A nanobody against a Salmonella LacI-family regulator

The binder covers an arginine-rich helix, part of another helix and several nearby loops on a LacI-family transcriptional regulator from Salmonella enterica I. All structures and binding effects here are predicted by computer, and none is measured in the laboratory.

The target sequence is: MDLTPTPLDMLVGFSHEKVGQATGEYLLSKGYRRPGLLWTADRRAAQRKQGLCSVLQRHAIHAVPQVDVPLPASLSLGRSGLSQLFDEGTFDVIVCSSDTLAQGAMMEAESRGCASRMI

The starting nanobody is: QVQLQESGGGSVQAGGSLRLSCVASGSISSIDGMDWYRQAPGKQRELVAGIDNDGTIFYGDFVKGRFTISRDNAKNTVYLQMDSLKPEDTAVYYCAAEEDIGFFDADHYWGHGTQVTVSS

Here is the predicted structure of the unmutated complex.
């Protein structure tokens, strides 16, 4: 991660949980209300999910559908994970914990003719 | 290359306690966090607890205050104190070390695992 040119003392206290909170705030600012999560089973991703879901919960978005995949992430897990999510419901945005999962999910969405947003 | 050596597993009665240890050696300067995972037969490996170099700690929801992760930097050792053990806690417990390859990504090094068996 590239640190910003701002003073480093402003970066102390940033955490994966706070990054997840910022992601949740971003989704809400764009008007998304029906997210689905495609997530890796590692500590840093778990912290980001906790932050994201806490923001969603404060805005009455509960029981967010999600698929957790084993480490390491792969394109095929992105594909199968998205397919599993779509079996569970419909979504206006899909949030992925890693770029590799997002790439696999986009390949699956494209093959199904879906236009869901990936973040 | 990072090597991880777990110890402290064994058999206990329900309600008992165990303390797991994991010693890291090798090229450990690149490691930015250490974790405990567990895997029961037929189940997916799941995160139990983790601690990063800043001391930030994460626990899986099923822990519910029963386990405590801690670290001794002088010994390059991470511990998992496991109290109020239940038969559901029976699993192989793996130590993992994370190497930062990007903010959202990490490589993991794994130990061989130590068996924890909790009998009723």
């Amino acid at each position: 991660m590239d640190l910003t040119p701002t003073p480093l003392d402003m970066l102390v206290g940033f955490s994966h949980e706070k990054v997840g909170q910022a992601t949740g705030e971003y989704l809400l600012s764009k008007g998304y209300r029906r997210p689905g999560l495609l997530w890796t089973a590692d500590r840093r991703a778990a912290q980001r999910k906790q932050g994201l879901c806490s923001v969603l919960q404060r805005h009455a978005i509960h029981a967010v559908p999600q698929v957790d995949v084993p480490l390491p992430a792969s394109l095929s897990l992105g594909r199968s994970g998205l397919s599993q999510l779509f079996d569970e419901g419909t979504f206006d945005v899909i949030v992925c914990s890693s770029d590799t999962l997002a790439q696999g999910a986009m390949m699956e969405a494209e093959s199904r003719g879906c236009a869901s947003r990936m973040i | 290359q990072v090597q991880l050596q777990e110890s402290g597993g064994g058999s206990v009665q329900a309600g008992g306690s165990l303390r797991l240890s994991c010693v890291a050696s090798g090229s450990i300067s690149s490691i930015d966090g250490m974790d405990w995972y567990r895997q029961a037969p037929g189940k997916q490996r799941e995160l139990v607890a983790g601690i990063d170099n800043d001391g930030t700690i994460f626990y899986g929801d099923f822990v519910k205050g029963r386990f405590t992760i801690s670290r001794d930097n002088a010994k390059n050792t991470v511990y998992l104190q496991m109290d109020s053990l239940k038969p559901e806690d029976t699993a192989v417990y793996y130590c993992a070390a994370e190497e930062d390859i990007g903010f959202f990504d990490a490589d993991h090094y794994w130990g061989h695992g130590t068996q924890v068996t909790v009998s009723s």

Numbering runs sequentially along each chain, without an antibody scheme. Each round makes its replacements in the binder that is the running best, initially the starting design, and is compared with it.

Q: Round 1 changes F to P at position 103 in CDR3, where the ring rests on target H16 and V19 and the backbone hydrogen-bonds to target R44. Is the variant expected to keep, gain or lose binding?

A: It is likely to keep it, and the running best stands. Proline only grazes target H16, and binder positions 102 and 103 lose their backbone bonds to target R44. The contacts do not explain why this costs so little.

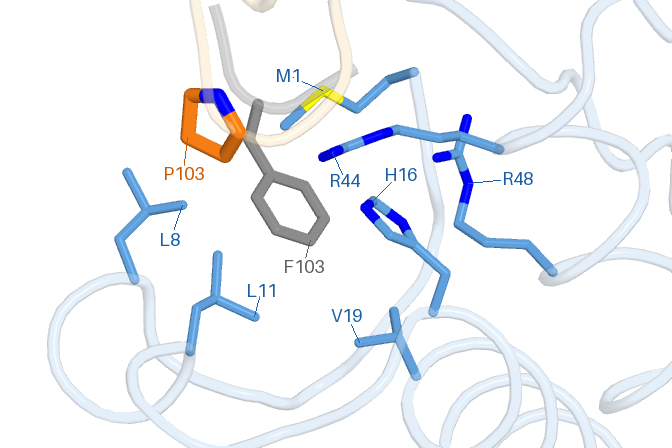
F to P at position 103 near target H16, V19, R44 and R48, with the old side chain gray, the new one orange and target residues blue. In every panel, a dashed line is a polar contact in that particular model; the discussion ignores those that don't recur across predictions.

Q: Round 2 changes G to K at position 102, a CDR3 residue whose backbone bonds to target R44. Is this likely to make the binder stickier?

A: No, predicted binding is about the same, and glycine stays. The backbone bond survives. Binder D32, E98 and E99 gain contacts with target R44, perhaps offsetting those lost by binder F58 and F103.

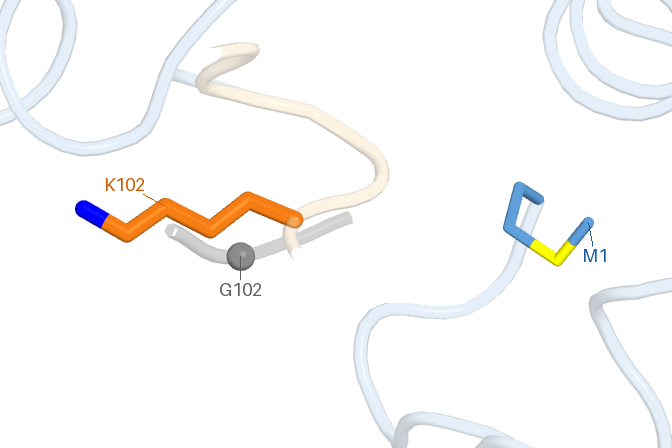
G to K at position 102, with target M1.

Q: Round 3 changes G to I at position 50 in CDR2, where glycine just brushes target R43. What is the impact on binding strength?

A: Predicted strength falls sharply, and the replacement is dropped. The binder cannot be placed reliably on the target. A bulky side chain here may crowd the space that target R43 needs.

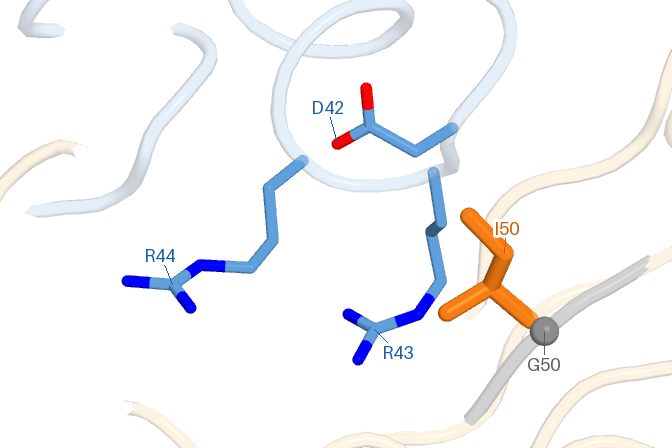
G to I at position 50, laid onto the earlier design's pose, with target D42, R43 and R44.

Q: Round 4 changes D to E at position 35 in CDR1, where aspartate lies against target R43 and forms a salt bridge with it. Does this do anything to binding?

A: Yes, it is predicted to weaken it, so aspartate stays. Glutamate keeps the bridge and binder E98 gains one to target R44, but binder F58 no longer rests on target R43. The longer side chain may nudge that arginine out of place.

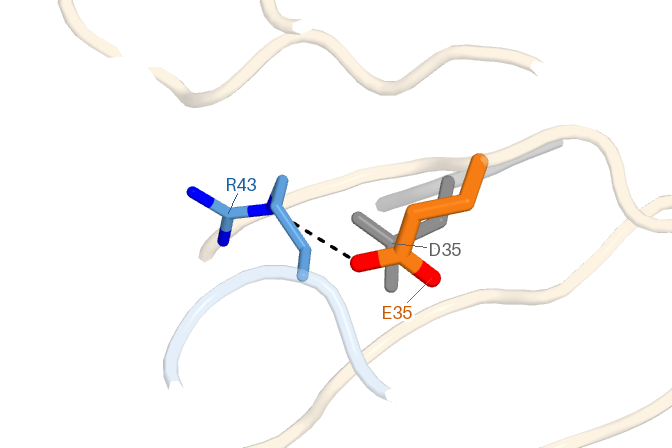
D to E at position 35, with target R43.

Q: Round 5 changes D to Y at position 32, a CDR1 residue at the fringe of target R43 and R44. Does this weaken binding?

A: No, modelled binding looks about the same, and the running best holds. Binder Y37 gains a hydrogen bond to the backbone of target A41, and binder D52 a salt bridge to target R43. Tyrosine itself remains peripheral, which may be why it matters little.

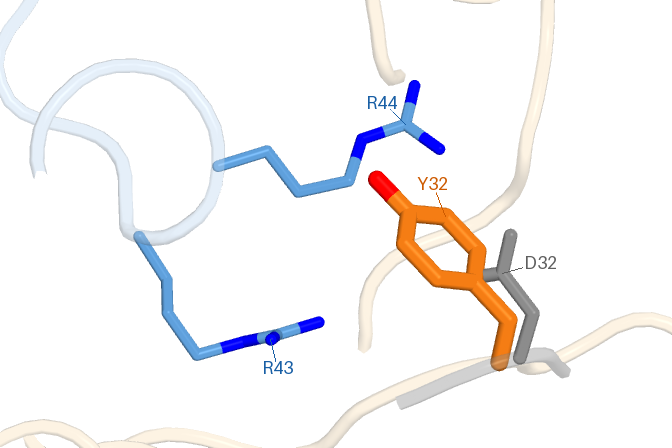
D to Y at position 32, with target R43 and R44.

Q: Round 6 changes G to I at position 102, the glycine with a backbone bond to target R44. Should we expect binding to be kept, gained or lost?

A: A large loss is expected, with no dependable docking, so glycine stays. Since lysine is tolerated, size alone is an unlikely cause. Isoleucine branches next to the backbone and may prevent the bend this loop needs.

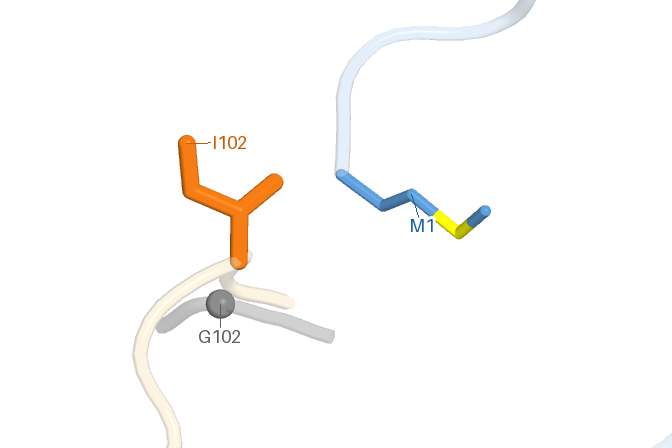
G to I at position 102, laid onto the earlier design's pose, with target M1.

Q: Round 7 changes D to Q at position 35, the salt-bridge partner of target R43. Is the binder likely to be stickier?

A: No, it is likely far less sticky and is set aside. No trustworthy complex emerges. Glutamine has glutamate's length without its charge, so it probably combines a poor fit with the loss of the bridge.

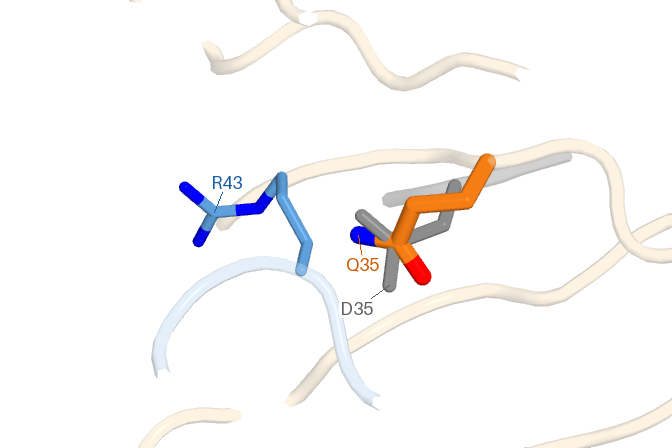
D to Q at position 35, with target R43.

Q: Round 8 changes D to R at position 35, again the aspartate paired with target R43. How does binding strength respond?

A: Computed strength drops steeply, and aspartate remains. The binding arrangement becomes uncertain, plausibly because a long, positive side chain now faces the target's positive arginine.

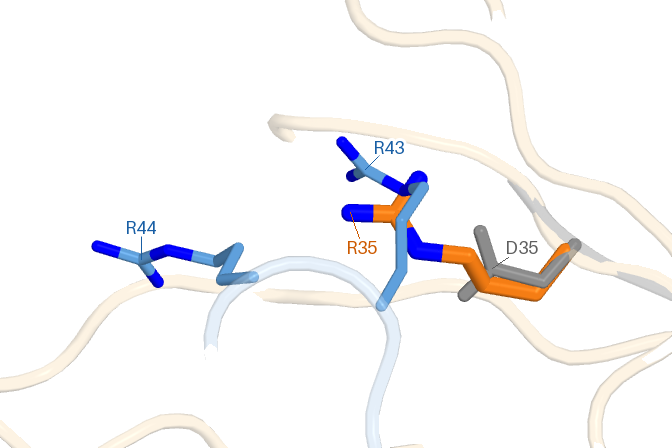
D to R at position 35, laid onto the earlier design's pose, with target R43 and R44.

Q: Round 9 changes D to E at position 35, D to E at position 52 in CDR2, and F to L at position 103. The first aspartate bridges to target R43, the second skims it, and the phenylalanine contacts target H16, V19 and R44. Do these affect binding?

A: Yes, they are predicted to weaken it greatly, and none is kept. The binder has no reliable placement. Glutamate at position 35 is unfavorable alone, but the further loss cannot be assigned to any one replacement.

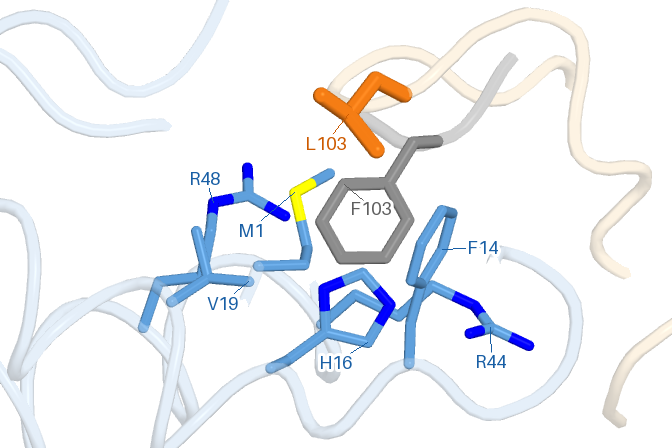
F to L at position 103, with target F14, H16, V19, R44 and R48.

Q: Round 10 changes D to V at position 100 in CDR3, where aspartate forms a salt bridge with target R44. Does this weaken binding?

A: No, it is predicted to strengthen it, and this becomes the running best. Valine lies against target R44. Arginine offers a hydrocarbon stem as well as a charged tip, and nonpolar contact may be worth more here than a salt bridge competing with water.

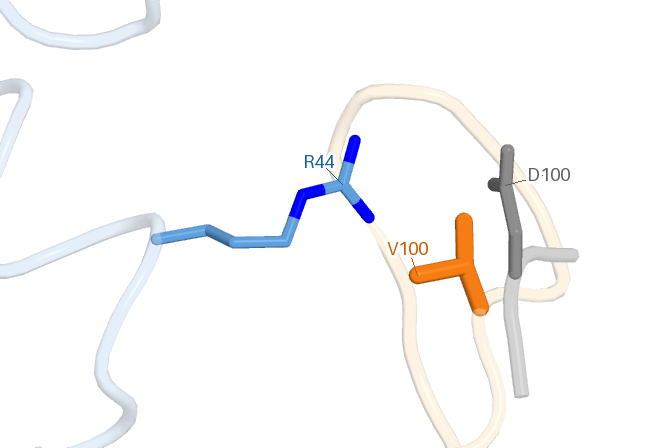
D to V at position 100, with target R44.

Q: Round 11 changes D to F at position 52, F to Y at position 58 in CDR2, and F to P at position 103. The old residues respectively skim target R43, rest on target R43, A46 and Q47, and contact target H16, V19 and R44. Is binding expected to hold, rise or fall?

A: It is expected to fall a long way, and all three are discarded. No convincing complex is found. Proline is tolerated in round 1, so crowding in CDR2 near target R43 is a plausible cause, though nothing isolates it.

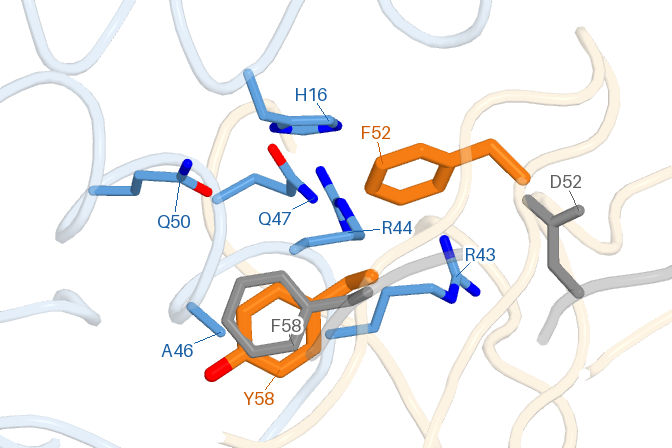
F to Y at position 58 and D to F at position 52, with target R43, A46, Q47 and Q50.

Q: Round 12 changes D to A at position 35, T to I at position 56 in CDR2, and V to L at position 100. The old residues respectively bridge to target R43, graze target Q47 and rest on target R44. Is the result likely to be stickier?

A: No, likely less sticky, and the running best stands. Isoleucine and leucine keep their predecessors' contacts, while alanine makes no lasting one, and binder F58 leaves target R43. Binder D52 gains a bridge to that arginine, which may cushion the loss of the original. The replacements' separate effects are unknown.

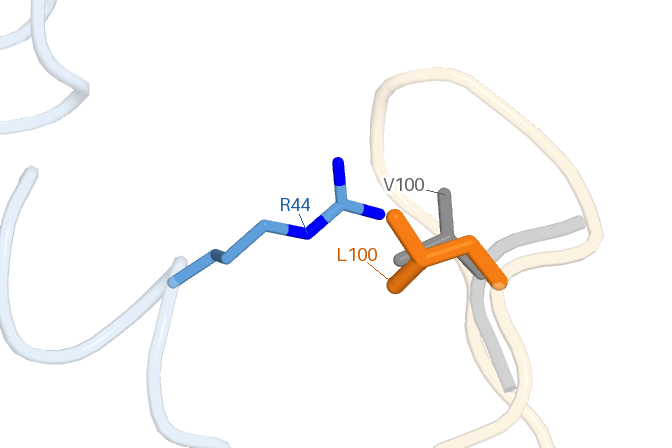
V to L at position 100, with target R44.

Q: Round 13 changes E to Y at position 98 in CDR3. This glutamate bridges to target R43, lies against target R44 and sits near the like-charged target D42. What happens to binding strength?

A: Predicted strength decreases greatly, leaving no credible docking, and glutamate stays. Its attraction to the arginine probably outweighs any repulsion from target D42.

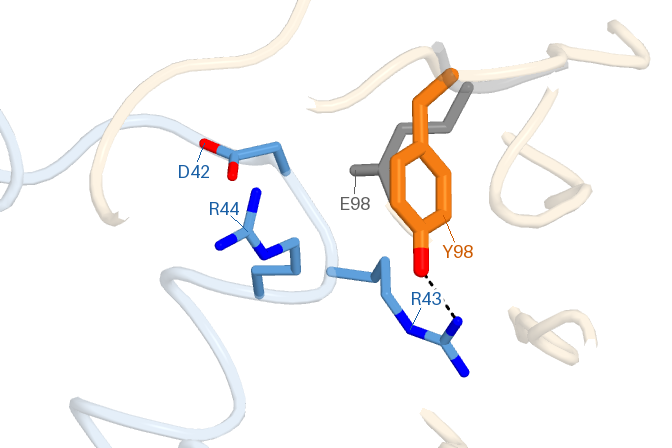
E to Y at position 98, with target D42, R43 and R44.

Q: Round 14 changes T to V at position 56, where threonine lightly touches target Q47. Does this do anything to binding?

A: Yes, it is predicted to strengthen it, and valine joins the running best. It swaps a hydroxyl for a methyl in a similar shape and still only grazes target Q47, so the contacts leave the gain unexplained.

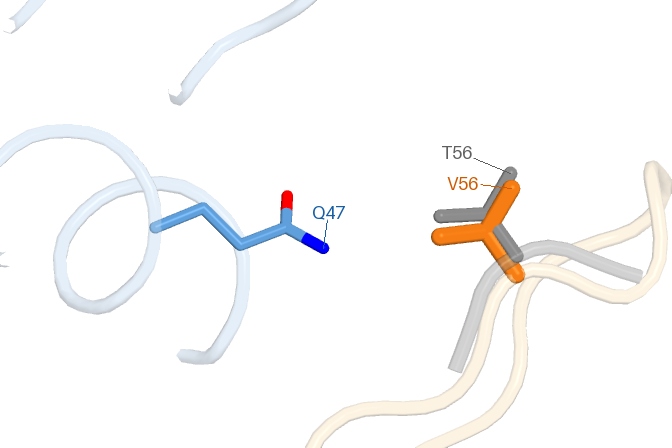
T to V at position 56, with target Q47.

Q: Round 15 changes E to W at position 98, the glutamate that bridges to target R43 beside D42 and R44. Does this weaken binding?

A: Yes, severely in the prediction, and it is not kept. Tryptophan lies against both arginines and binder D52 and V56 gain bonds to target R43, but binder Y37 leaves target L71. As with tyrosine, a large ring seems a poor substitute for the negative charge.

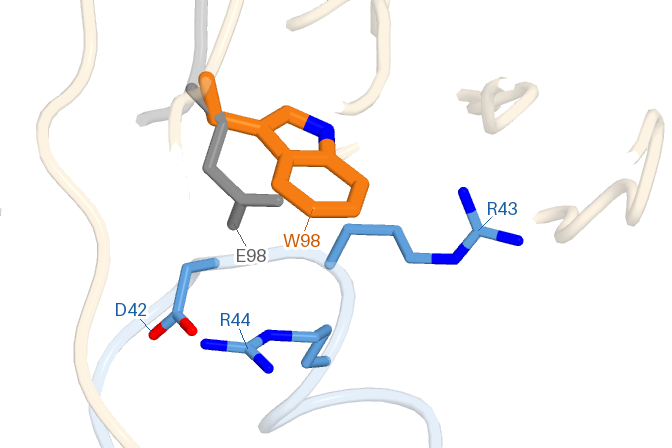
E to W at position 98, with target D42, R43 and R44.

Q: Round 16 changes I to T at position 101, F to D at position 104, and A to S at position 106, all in CDR3. The isoleucine has no lasting target contact, the phenylalanine rests on target R48, and the alanine skims target R44. Is binding expected to be kept, gained or lost?

A: A gain is likely, and all three enter the running best. Binder D104 touches target S98 and hydrogen-bonds to the backbone of target D99, despite their like charges. Binder S106 hydrogen-bonds to target R44, binder F103 takes up contact with target R48, and binder T101 stays clear. The new polar bonds may help, but the credit belongs to the set.

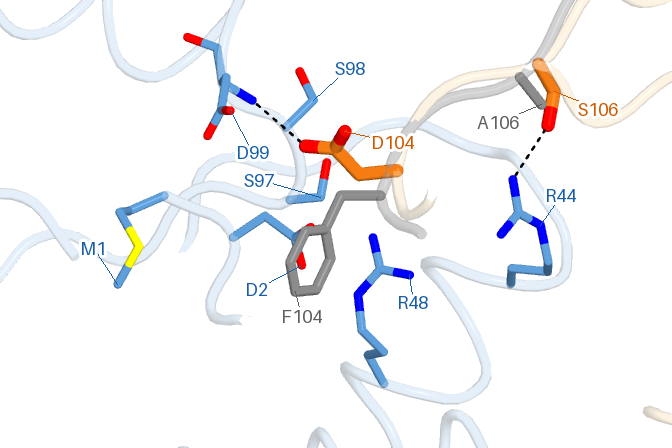
F to D at position 104 and A to S at position 106, with target R44, R48, S97, S98 and D99.

Q: Round 17 changes F to R at position 103, which now rests on target F14, H16, V19 and R48 and bonds through its backbone to target R44. Is the binder likely to be stickier?

A: No, likely far less sticky, so phenylalanine stays. Arginine makes no lasting contact, binder V100 leaves target R44, and binder D104 loses its bond to target D99. A positive charge probably suits this partly nonpolar, arginine-flanked patch poorly.

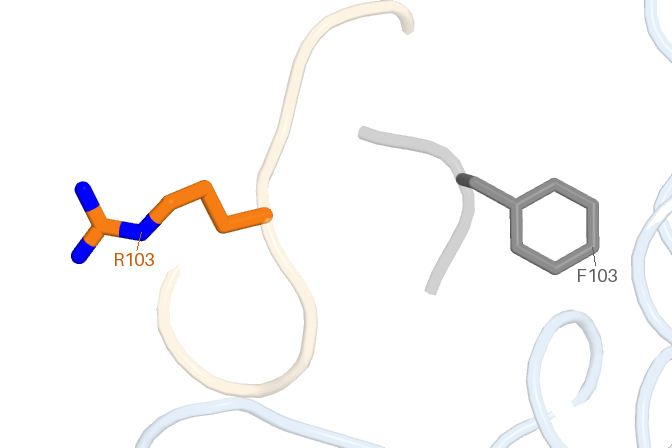
F to R at position 103, with the old binder laid onto the new pose and no target residue close enough to draw.

Q: Round 18 changes D to E at position 35, V to E at position 56, and F to N at position 103. The old residues respectively bridge to target R43, graze target Q47 and cover the patch around target H16. What is the impact on binding strength?

A: Computed strength decreases greatly, and none is carried forward. Binder E35 keeps the bridge and binder E56 hydrogen-bonds to target Q47, but binder N103 only brushes target R44. Binder G102 and D105 lose their backbone bonds to that arginine. A loosened CDR3 may add to the cost of E35, though the effects cannot be separated.

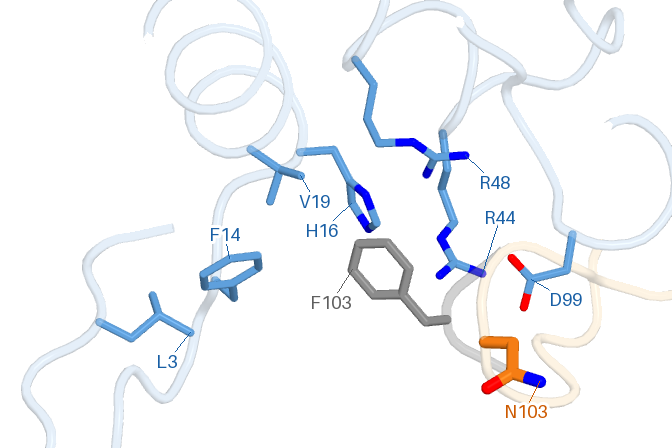
F to N at position 103, with target F14, H16, V19, R44 and R48.

Q: Round 19 changes G to S at position 33 in CDR1, where glycine lightly touches target R43. Does this affect binding?

A: Yes, it is predicted to weaken it, and glycine stays. Serine touches and hydrogen-bonds to target R43, but binder F58 loses its contact there. The new bond may draw the arginine from a better position.

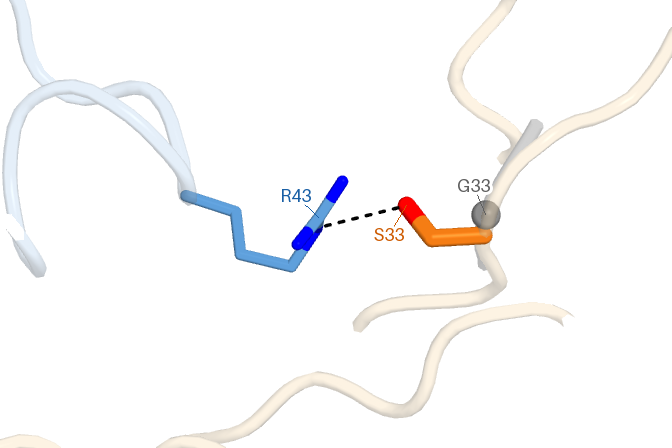
G to S at position 33, with target R43.

The best design overall comes from round 16. It has a confidently modelled interface and is predicted to bind far better than the start. It carries T to V at position 56, D to V at 100, I to T at 101, F to D at 104 and A to S at 106.

Its sequence is: QVQLQESGGGSVQAGGSLRLSCVASGSISSIDGMDWYRQAPGKQRELVAGIDNDGVIFYGDFVKGRFTISRDNAKNTVYLQMDSLKPEDTAVYYCAAEEVTGFDDSDHYWGHGTQVTVSS

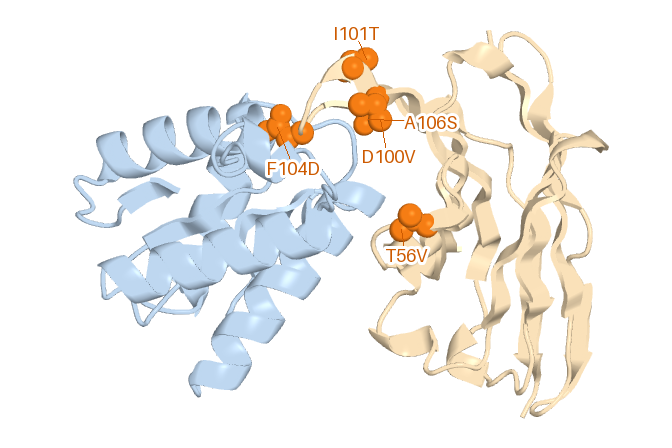
The whole final complex, with the target pale blue, the binder pale orange and side chains that differ from the start as orange spheres.

The predictions favor a binder built around target R43 and R44. For R43, they favor a short acid at binder position 35, glutamate at 98, packing from binder L47 and F58, and room left by glycines at 33 and 50. For R44, they favor a compact nonpolar side chain at binder position 100, along with backbone bonds from CDR3.

Around that center, the favored binder sets F103 against target F14, H16, V19 and R48, and its Y37, H108 and W110 against target L71. Valine is preferred to threonine at binder position 56, while polar residues at 101, 104 and 106 are supported only as a group.

The predictions argue against longer or positive side chains at binder position 35, isoleucine at 50 or 102, large rings at 98 and arginine at 103. They also suggest that an extra bond near target R43 is a poor trade if it disturbs the packing already there.